Student: A phenylalanine flanked by asparagine and aspartate side chains stands out at this site on a DUF2538 domain-containing protein from Staphylococcaceae. The binder is a 77-residue, three-helix minibinder.

Target: MRKSYDKVTNIHEMMDNLEELIKNSNQPKIENEYFYLNHEHKELYLSLRSYFSESENNPSVDAACYITAIPEIYEVVNIFDHIFPLDWINHNGKLSDEFKKLRPHMQYIALAAAEASNIKFNTRPALSLGMDYWNIEQLKVFWQYTIIRRKNAM

Starting binder: MRELRESLRALFRSLEGMEGVPPREVMREGLRGFRAILRAVEESYGIQLSDEVFSEAVRLFIEEVRKIIERRQRRQQ

The two are predicted to dock like this:
Amino acid sequence: MRKSYDKVTNIHEMMDNLEELIKNSNQPKIENEYFYLNHEHKELYLSLRSYFSESENNPSVDAACYITAIPEIYEVVNIFDHIFPLDWINHNGKLSDEFKKLRPHMQYIALAAAEASNIKFNTRPALSLGMDYWNIEQLKVFWQYTIIRRKNAM
Amino acid sequence: MRELRESLRALFRSLEGMEGVPPREVMREGLRGFRAILRAVEESYGIQLSDEVFSEAVRLFIEEVRKIIERRQRRQQ
């Protein structure tokens, strides 16, 4: 309701704002695209980045959103109870059940990103394992992750 | 835009009715439904939302879902 900002959902105002936003959307998008596995990966990344608002000013959070937004990962991960987008990998100091459901190549991508974020496990080095098993698209995903992670290294 | 409002009302009603469902699943289902609605809008009007508009639309939606989750948690305390 419009009467209390903190207590009542103002769904009508939200709908009005959304309609105005969509009606004013007429700009062509011409810029360097990140690499995405597919359109779903991009939509999930943008959604997670909007959910984790710290990502705007924190490349570590931003890059973590990019990894967890991989559709194969997003499908098995419940990210919305976590403060950091890669926290789902860890359950009480061990690899989580969600992590164990992933195919090996995705496990190695997630672990390599976790290691770069100071989340470590007693496993073989994930980057070394990835180099033996990643196909070209998976290499591009990891490369894109590193670019996002270091976007403010100027 | 009548179709957008009707779809959104139905989605929010559905999320409100997810009794006993964990907040993380409410957010997940909400975002899935909202993305489908935005795609339907793009198809209906023959437009393509820019990344900036898509992200802002999702942000507005997320804030409303958070309010639903907060109301549910207060009722359980």

Tutor: All the structures and binding outcomes here come from computation, and none is measured. Each variant makes swaps in the binder and is compared with the baseline, the best design so far.

Student: Does combining p.Met1Leu, p.Glu64Gln and p.Arg66Lys sacrifice binding strength?

Tutor: Yes, predicted strength falls. Leu1 loses methionine's contact with target Ile22, while Gln64 keeps target Met14 and adds Asn10 and Ile11. Lys66 still rests against target Tyr51 but lacks arginine's hydrogen bond to its backbone. The losses may outweigh the added packing.

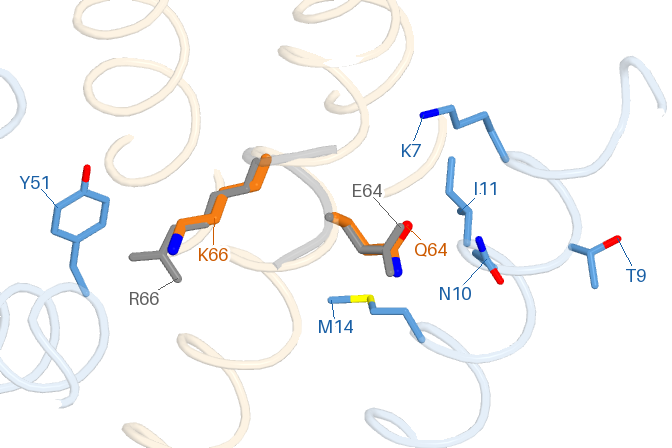
Swaps p.Glu64Gln and p.Arg66Lys near target Asn10, Ile11, Met14 and Tyr51, with old side chains gray, new ones orange and target residues blue. Dashes in these pictures mark polar contacts in a single prediction; the text goes by what most predictions agree on, which may be fewer bonds.

Student: How would you describe the impact of p.Leu31Gln, p.Glu64Gln and p.Arg71Gly on binding?

Tutor: Strongly negative, the predictions say, with no reliable bound arrangement. In the baseline, Leu31 lies against target Phe80, Glu64 meets target Met14, and Arg71 grazes target Lys7. Polar glutamine may cover the aromatic ring poorly, and glycine may loosen the third helix.

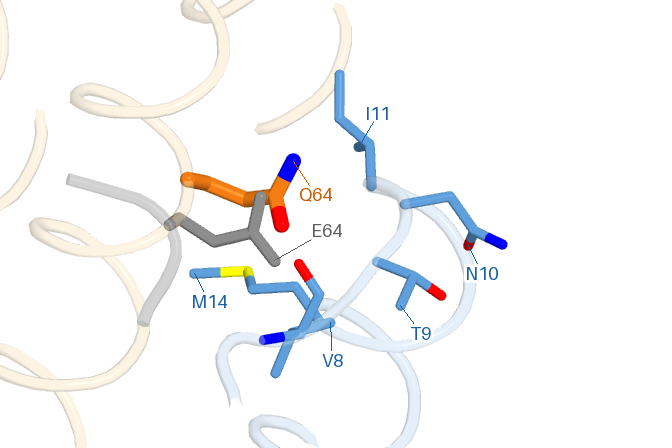
Swap p.Glu64Gln beside target Asn10, Ile11 and Met14.

Student: True or false: the variant with p.Arg28Ile and p.Val53Pro would outperform the baseline.

Tutor: False, it is predicted to underperform badly and cannot be placed with confidence. Binder Arg28 donates hydrogen bonds to the backbone of target Tyr74, Glu75 and Val77, which isoleucine's side chain cannot do. Proline might also distort the helix where Val53 meets target Leu21.

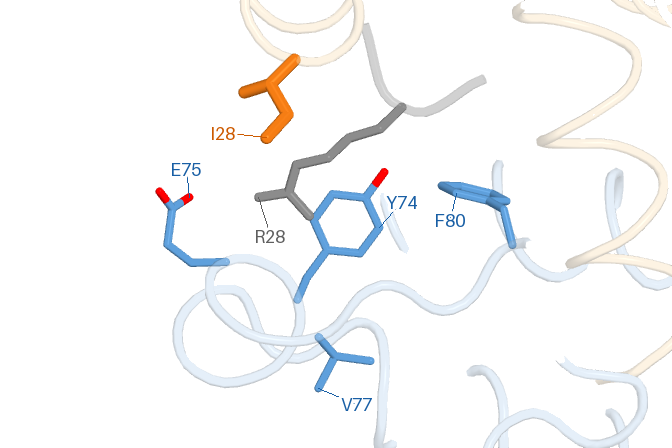
Swap p.Arg28Ile, overlaid on the baseline's pose, near target Tyr74, Glu75, Val77 and Phe80.

Student: Do p.Leu8Val and p.Leu38Tyr cost binding strength?

Tutor: Yes, modelled binding weakens. The shorter Val8 retains target Met15, but Tyr38 finds no steady partner where leucine brushes target Ile22. Elsewhere, binder Glu25 loses its hydrogen bond to target Asn78, and binder Phe61 leaves target Met14, suggesting that the size changes shift the helices.

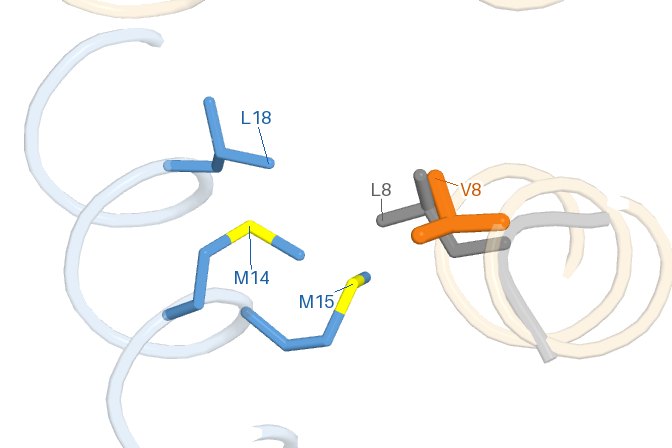
Swap p.Leu8Val beside target Met14, Met15 and Leu18.

Student: What is the impact of p.Phe34Ile with p.Asp51Lys?

Tutor: Very negative, with no dependable complex predicted. Isoleucine may fail to fill the space Phe34 occupies against target Leu18. Binder Asp51 sits near target Glu33, a like charge, but forms a salt bridge with target Lys42, so lysine could just exchange one repulsion for another.

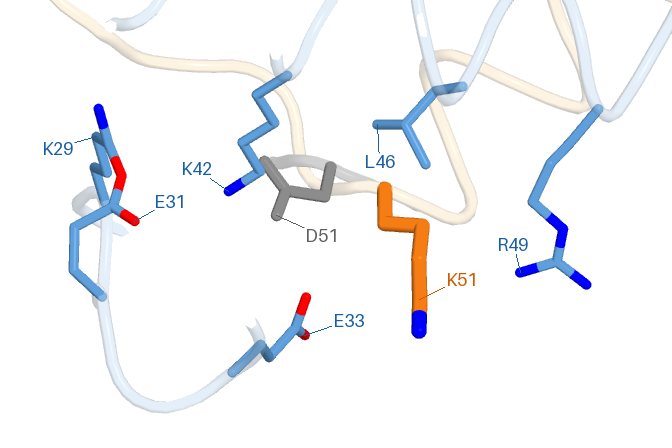
Swap p.Asp51Lys among target Glu33, Lys42 and Leu46.

Student: True or false: p.Met1Arg, p.Asp51Ala and p.Arg59Leu together would beat the baseline.

Tutor: False, expected binding is far worse and the placement is uncertain. Ala51 cannot pair with target Lys42, and Arg1 brings charge where methionine touches target Glu19, Ile22 and Lys23. Binder Arg59 only skims target Ser50, but no swap can be blamed or cleared individually.

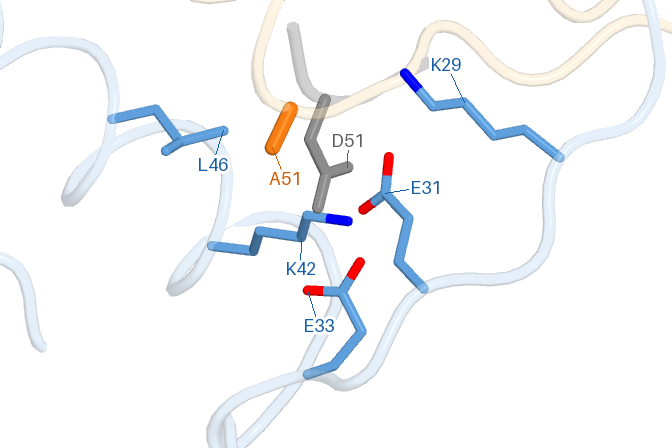
Swap p.Asp51Ala near target Glu33, Lys42 and Leu46.

Student: Does the variant with p.Met27Phe, p.Phe54Gly and p.Leu60Tyr sacrifice strength?

Tutor: Yes, a great deal in the prediction, which settles on no clear complex. Glycine removes the ring resting on target Glu43 and Leu46, and tends to destabilize helices. The new aromatics might crowd target Tyr51 and Phe80, which Met27 touches, or target Met14 and Asn17, which Leu60 touches.

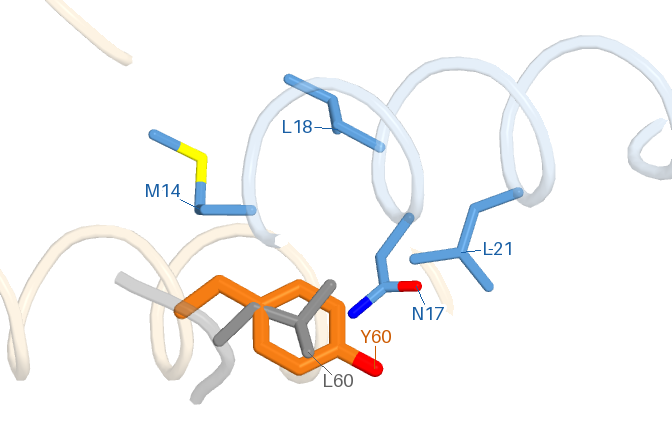
Swap p.Leu60Tyr beside target Met14, Asn17, Leu18 and Leu21.

Student: How do p.Arg24Lys and p.Arg39Asp affect binding?

Tutor: Very negatively, as computed. Lys24 preserves the salt bridge to target Asp81 but loses contact with Phe80. Asp39 replaces a salt bridge to target Glu43 with neighboring negative charges, a plausible source of repulsion.

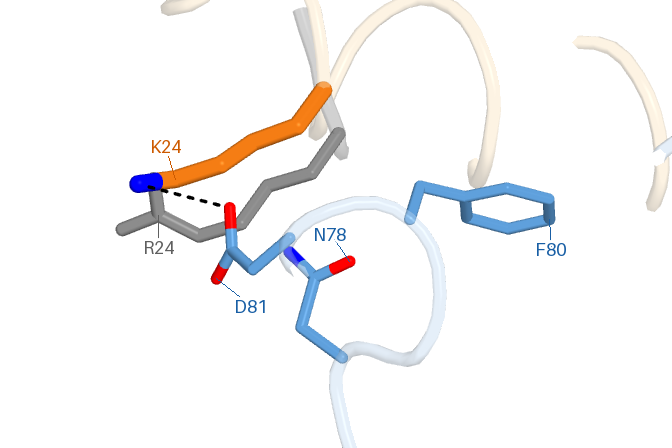
Swap p.Arg24Lys near target Asn78, Phe80 and Asp81.

Student: True or false: p.Arg39Glu with p.Ala57Ser would bind better than the baseline.

Tutor: False, it is expected to bind worse. Again an acid faces target Glu43 in place of a salt bridge, supporting the repulsion idea. However, Ser57 brings a hydroxyl where alanine grazes the nonpolar target Leu18 and Leu21, and binder Phe61 loses target Met14.

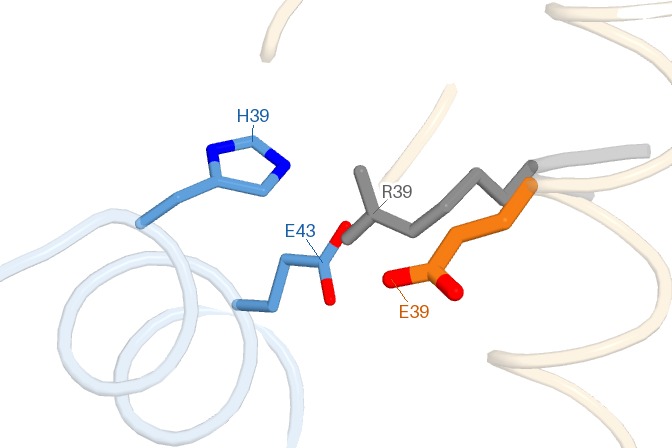
Swap p.Arg39Glu beside target His39 and Glu43.

Student: Do p.Arg24Gln and p.Glu64Tyr give up binding strength?

Tutor: Yes, predicted strength drops. Gln24 keeps arginine's packing partners, but the salt bridge to target Asp81 becomes a hydrogen bond. Tyr64 contacts target Ile11 instead of Met14, which binder Leu60 also leaves. Uncovering that methionine may contribute.

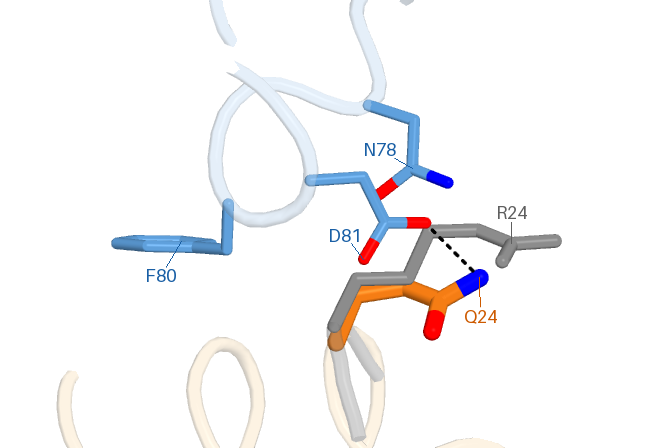
Swap p.Arg24Gln near target Asn78, Phe80 and Asp81.

Student: How would you describe the impact of p.Arg28Phe, p.Arg39Tyr and p.Ala57Thr?

Tutor: Strongly negative, with no trustworthy fit predicted. Phe28 cannot reproduce arginine's hydrogen bonds to the target backbone, and Tyr39 cannot form a salt bridge with target Glu43. Branched Thr57 may also sit awkwardly near target Leu18 and Leu21.

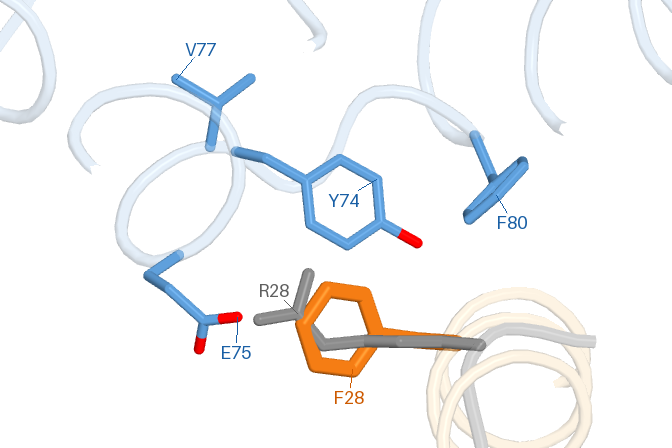
Swap p.Arg28Phe beside target Tyr74, Glu75, Val77 and Phe80.

Student: True or false: the variant with p.Glu56Met, p.Val58Tyr and p.Arg71Gln would outperform the baseline.

Tutor: False, the two roughly tie in predicted binding. Met56 still touches target Leu21, and Gln71 still grazes target Lys7. Tyr58 adds target Leu46 to Ser47, and binder Arg35 gains target Leu44, but binder Phe54 loses target Glu43. These changes may cancel, and the starting design remains the baseline.

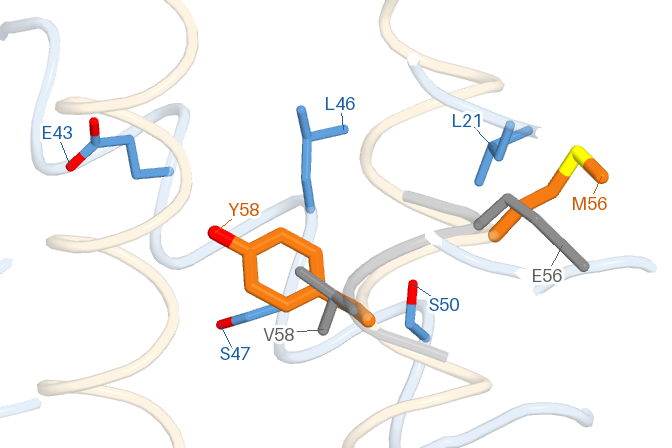
Swaps p.Val58Tyr and p.Glu56Met near target Leu21, Leu46 and Ser47.

Student: Does pairing p.Val53Thr with p.Leu60Met sacrifice strength?

Tutor: No, predicted strength improves. Threonine, similar to valine in shape, keeps target Leu21 while adding packing and a hydrogen bond with target Ser25. Flexible Met60 retains target Met14 and Asn17 and also reaches Leu18 and Leu21. Either swap could explain the gain, and both enter the baseline.

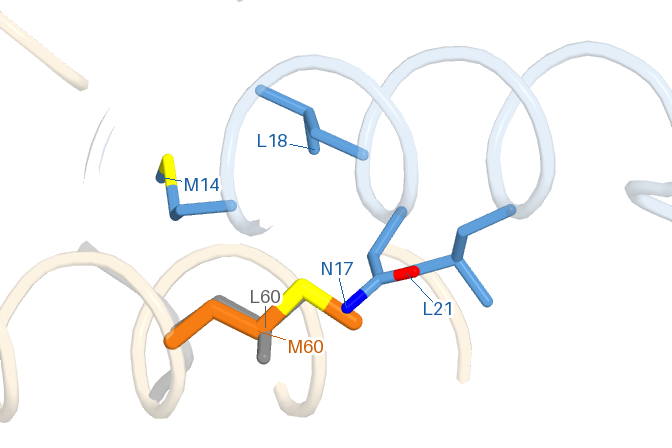
Swap p.Leu60Met beside target Met14, Asn17, Leu18 and Leu21.

Student: What effect do p.Gln48Lys and p.Leu49Ile have?

Tutor: Most likely a negligible one on modelled binding. In this binder loop, Lys48 trades contact with target Pro28 for a backbone hydrogen bond with target Gln27, while Ile49 loses leucine's contact with target Ile22. The exchange seems about even, and neither swap is kept.

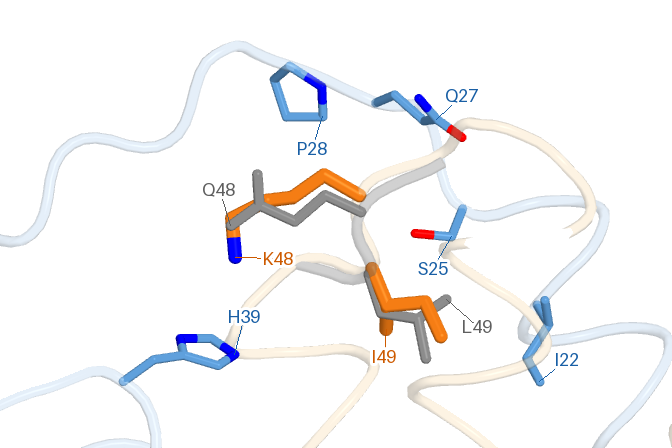
Swaps p.Gln48Lys and p.Leu49Ile near target Ile22, Gln27 and Pro28.

Student: True or false: p.Leu8Tyr, p.Leu49Phe and p.Asp51Trp together would beat the baseline.

Tutor: False, the variant is predicted to fall far behind, without a convincing position on the target. Large rings may not fit where the leucines meet target Met15 and Ile22, and tryptophan cannot maintain aspartate's salt bridge with target Lys42.

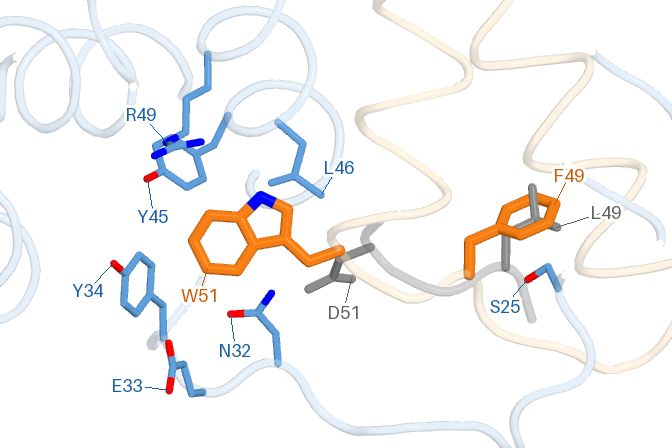
Swaps p.Asp51Trp and p.Leu49Phe near target Ser25, Glu33, Tyr45 and Leu46.

Student: Do p.Arg28Asp, p.Val41Ala and p.Arg59Tyr cost binding strength?

Tutor: Yes, the computed loss is large and the bound geometry unresolved. In this baseline, Arg28 bonds to the target backbone and forms a salt bridge with target Glu75, which would probably repel aspartate. Ala41 offers target Ile22 less surface than valine, while Tyr59 replaces a residue only skimming target Ser50.

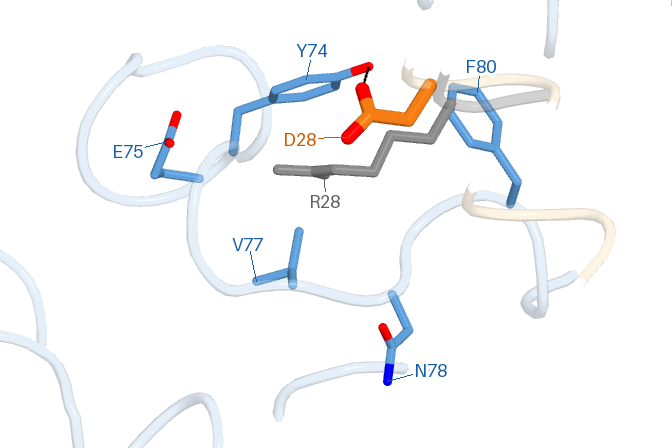
Swap p.Arg28Asp beside target Tyr74, Glu75, Val77 and Phe80.

Student: How would you describe the impact of p.Met1Leu, p.Arg24Ser and p.Arg59Lys?

Tutor: Strongly positive, according to the prediction, and all three join the baseline. Ser24 gives up arginine's salt bridge but hydrogen-bonds to target Asn78 and Asp81 while still touching Phe80, perhaps allowing a closer fit. Lys59 now lies against target Ser50 and forms a salt bridge with target Glu56. Leu1 keeps target Glu19 but loses Ile22. No variant isolates these swaps, so the credit belongs to the combination.

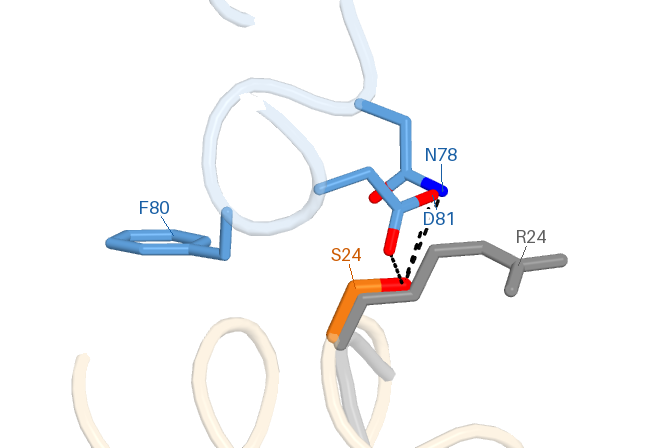
Swap p.Arg24Ser near target Asn78, Phe80 and Asp81.

Student: Which design is best overall?

Tutor: The one carrying p.Met1Leu, p.Arg24Ser, p.Val53Thr, p.Arg59Lys and p.Leu60Met. Its interface is confidently modelled, and its predicted binding is far better than the starting design's.

Final binder: LRELRESLRALFRSLEGMEGVPPSEVMREGLRGFRAILRAVEESYGIQLSDETFSEAVKMFIEEVRKIIERRQRRQQ

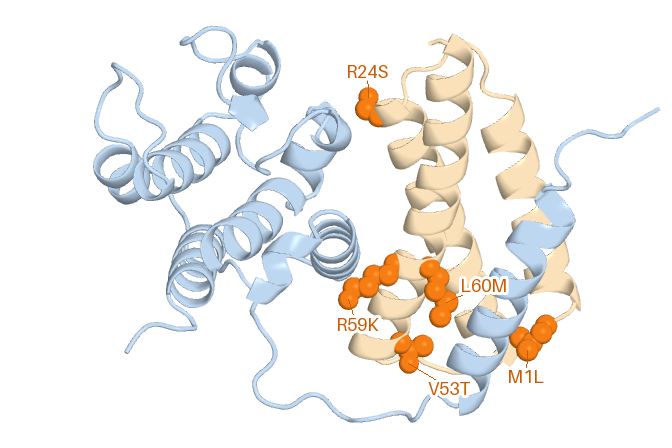
The final complex, with the target pale blue, the binder pale orange and side chains that differ from the start as orange spheres.

Student: What does this target want from a binder?

Tutor: The predictions favor nonpolar side chains over the target helix bearing Met14, Met15, Leu18 and Leu21, supplied by binder Leu8, Phe34, Met60 and Phe61. Binder Met27 and Leu31 likewise cover target Phe80, and binder Phe54 covers target Leu46.

Around that packing, they favor matched polar groups on the binder: Arg28 for the target backbone near Glu75, Arg39 for target Glu43, Asp51 for target Lys42, and Lys59 for target Glu56. Small hydroxyl side chains appear to suit binder position 24, beside target Asn78 and Asp81, and position 53, beside target Ser25.

They disfavor variants that replace binder Arg28 or Asp51, put an acid at position 39, introduce glycine or proline into the third helix, or substitute bulky rings for leucines facing the target. Since every variant combines swaps, these preferences for individual positions remain inferences.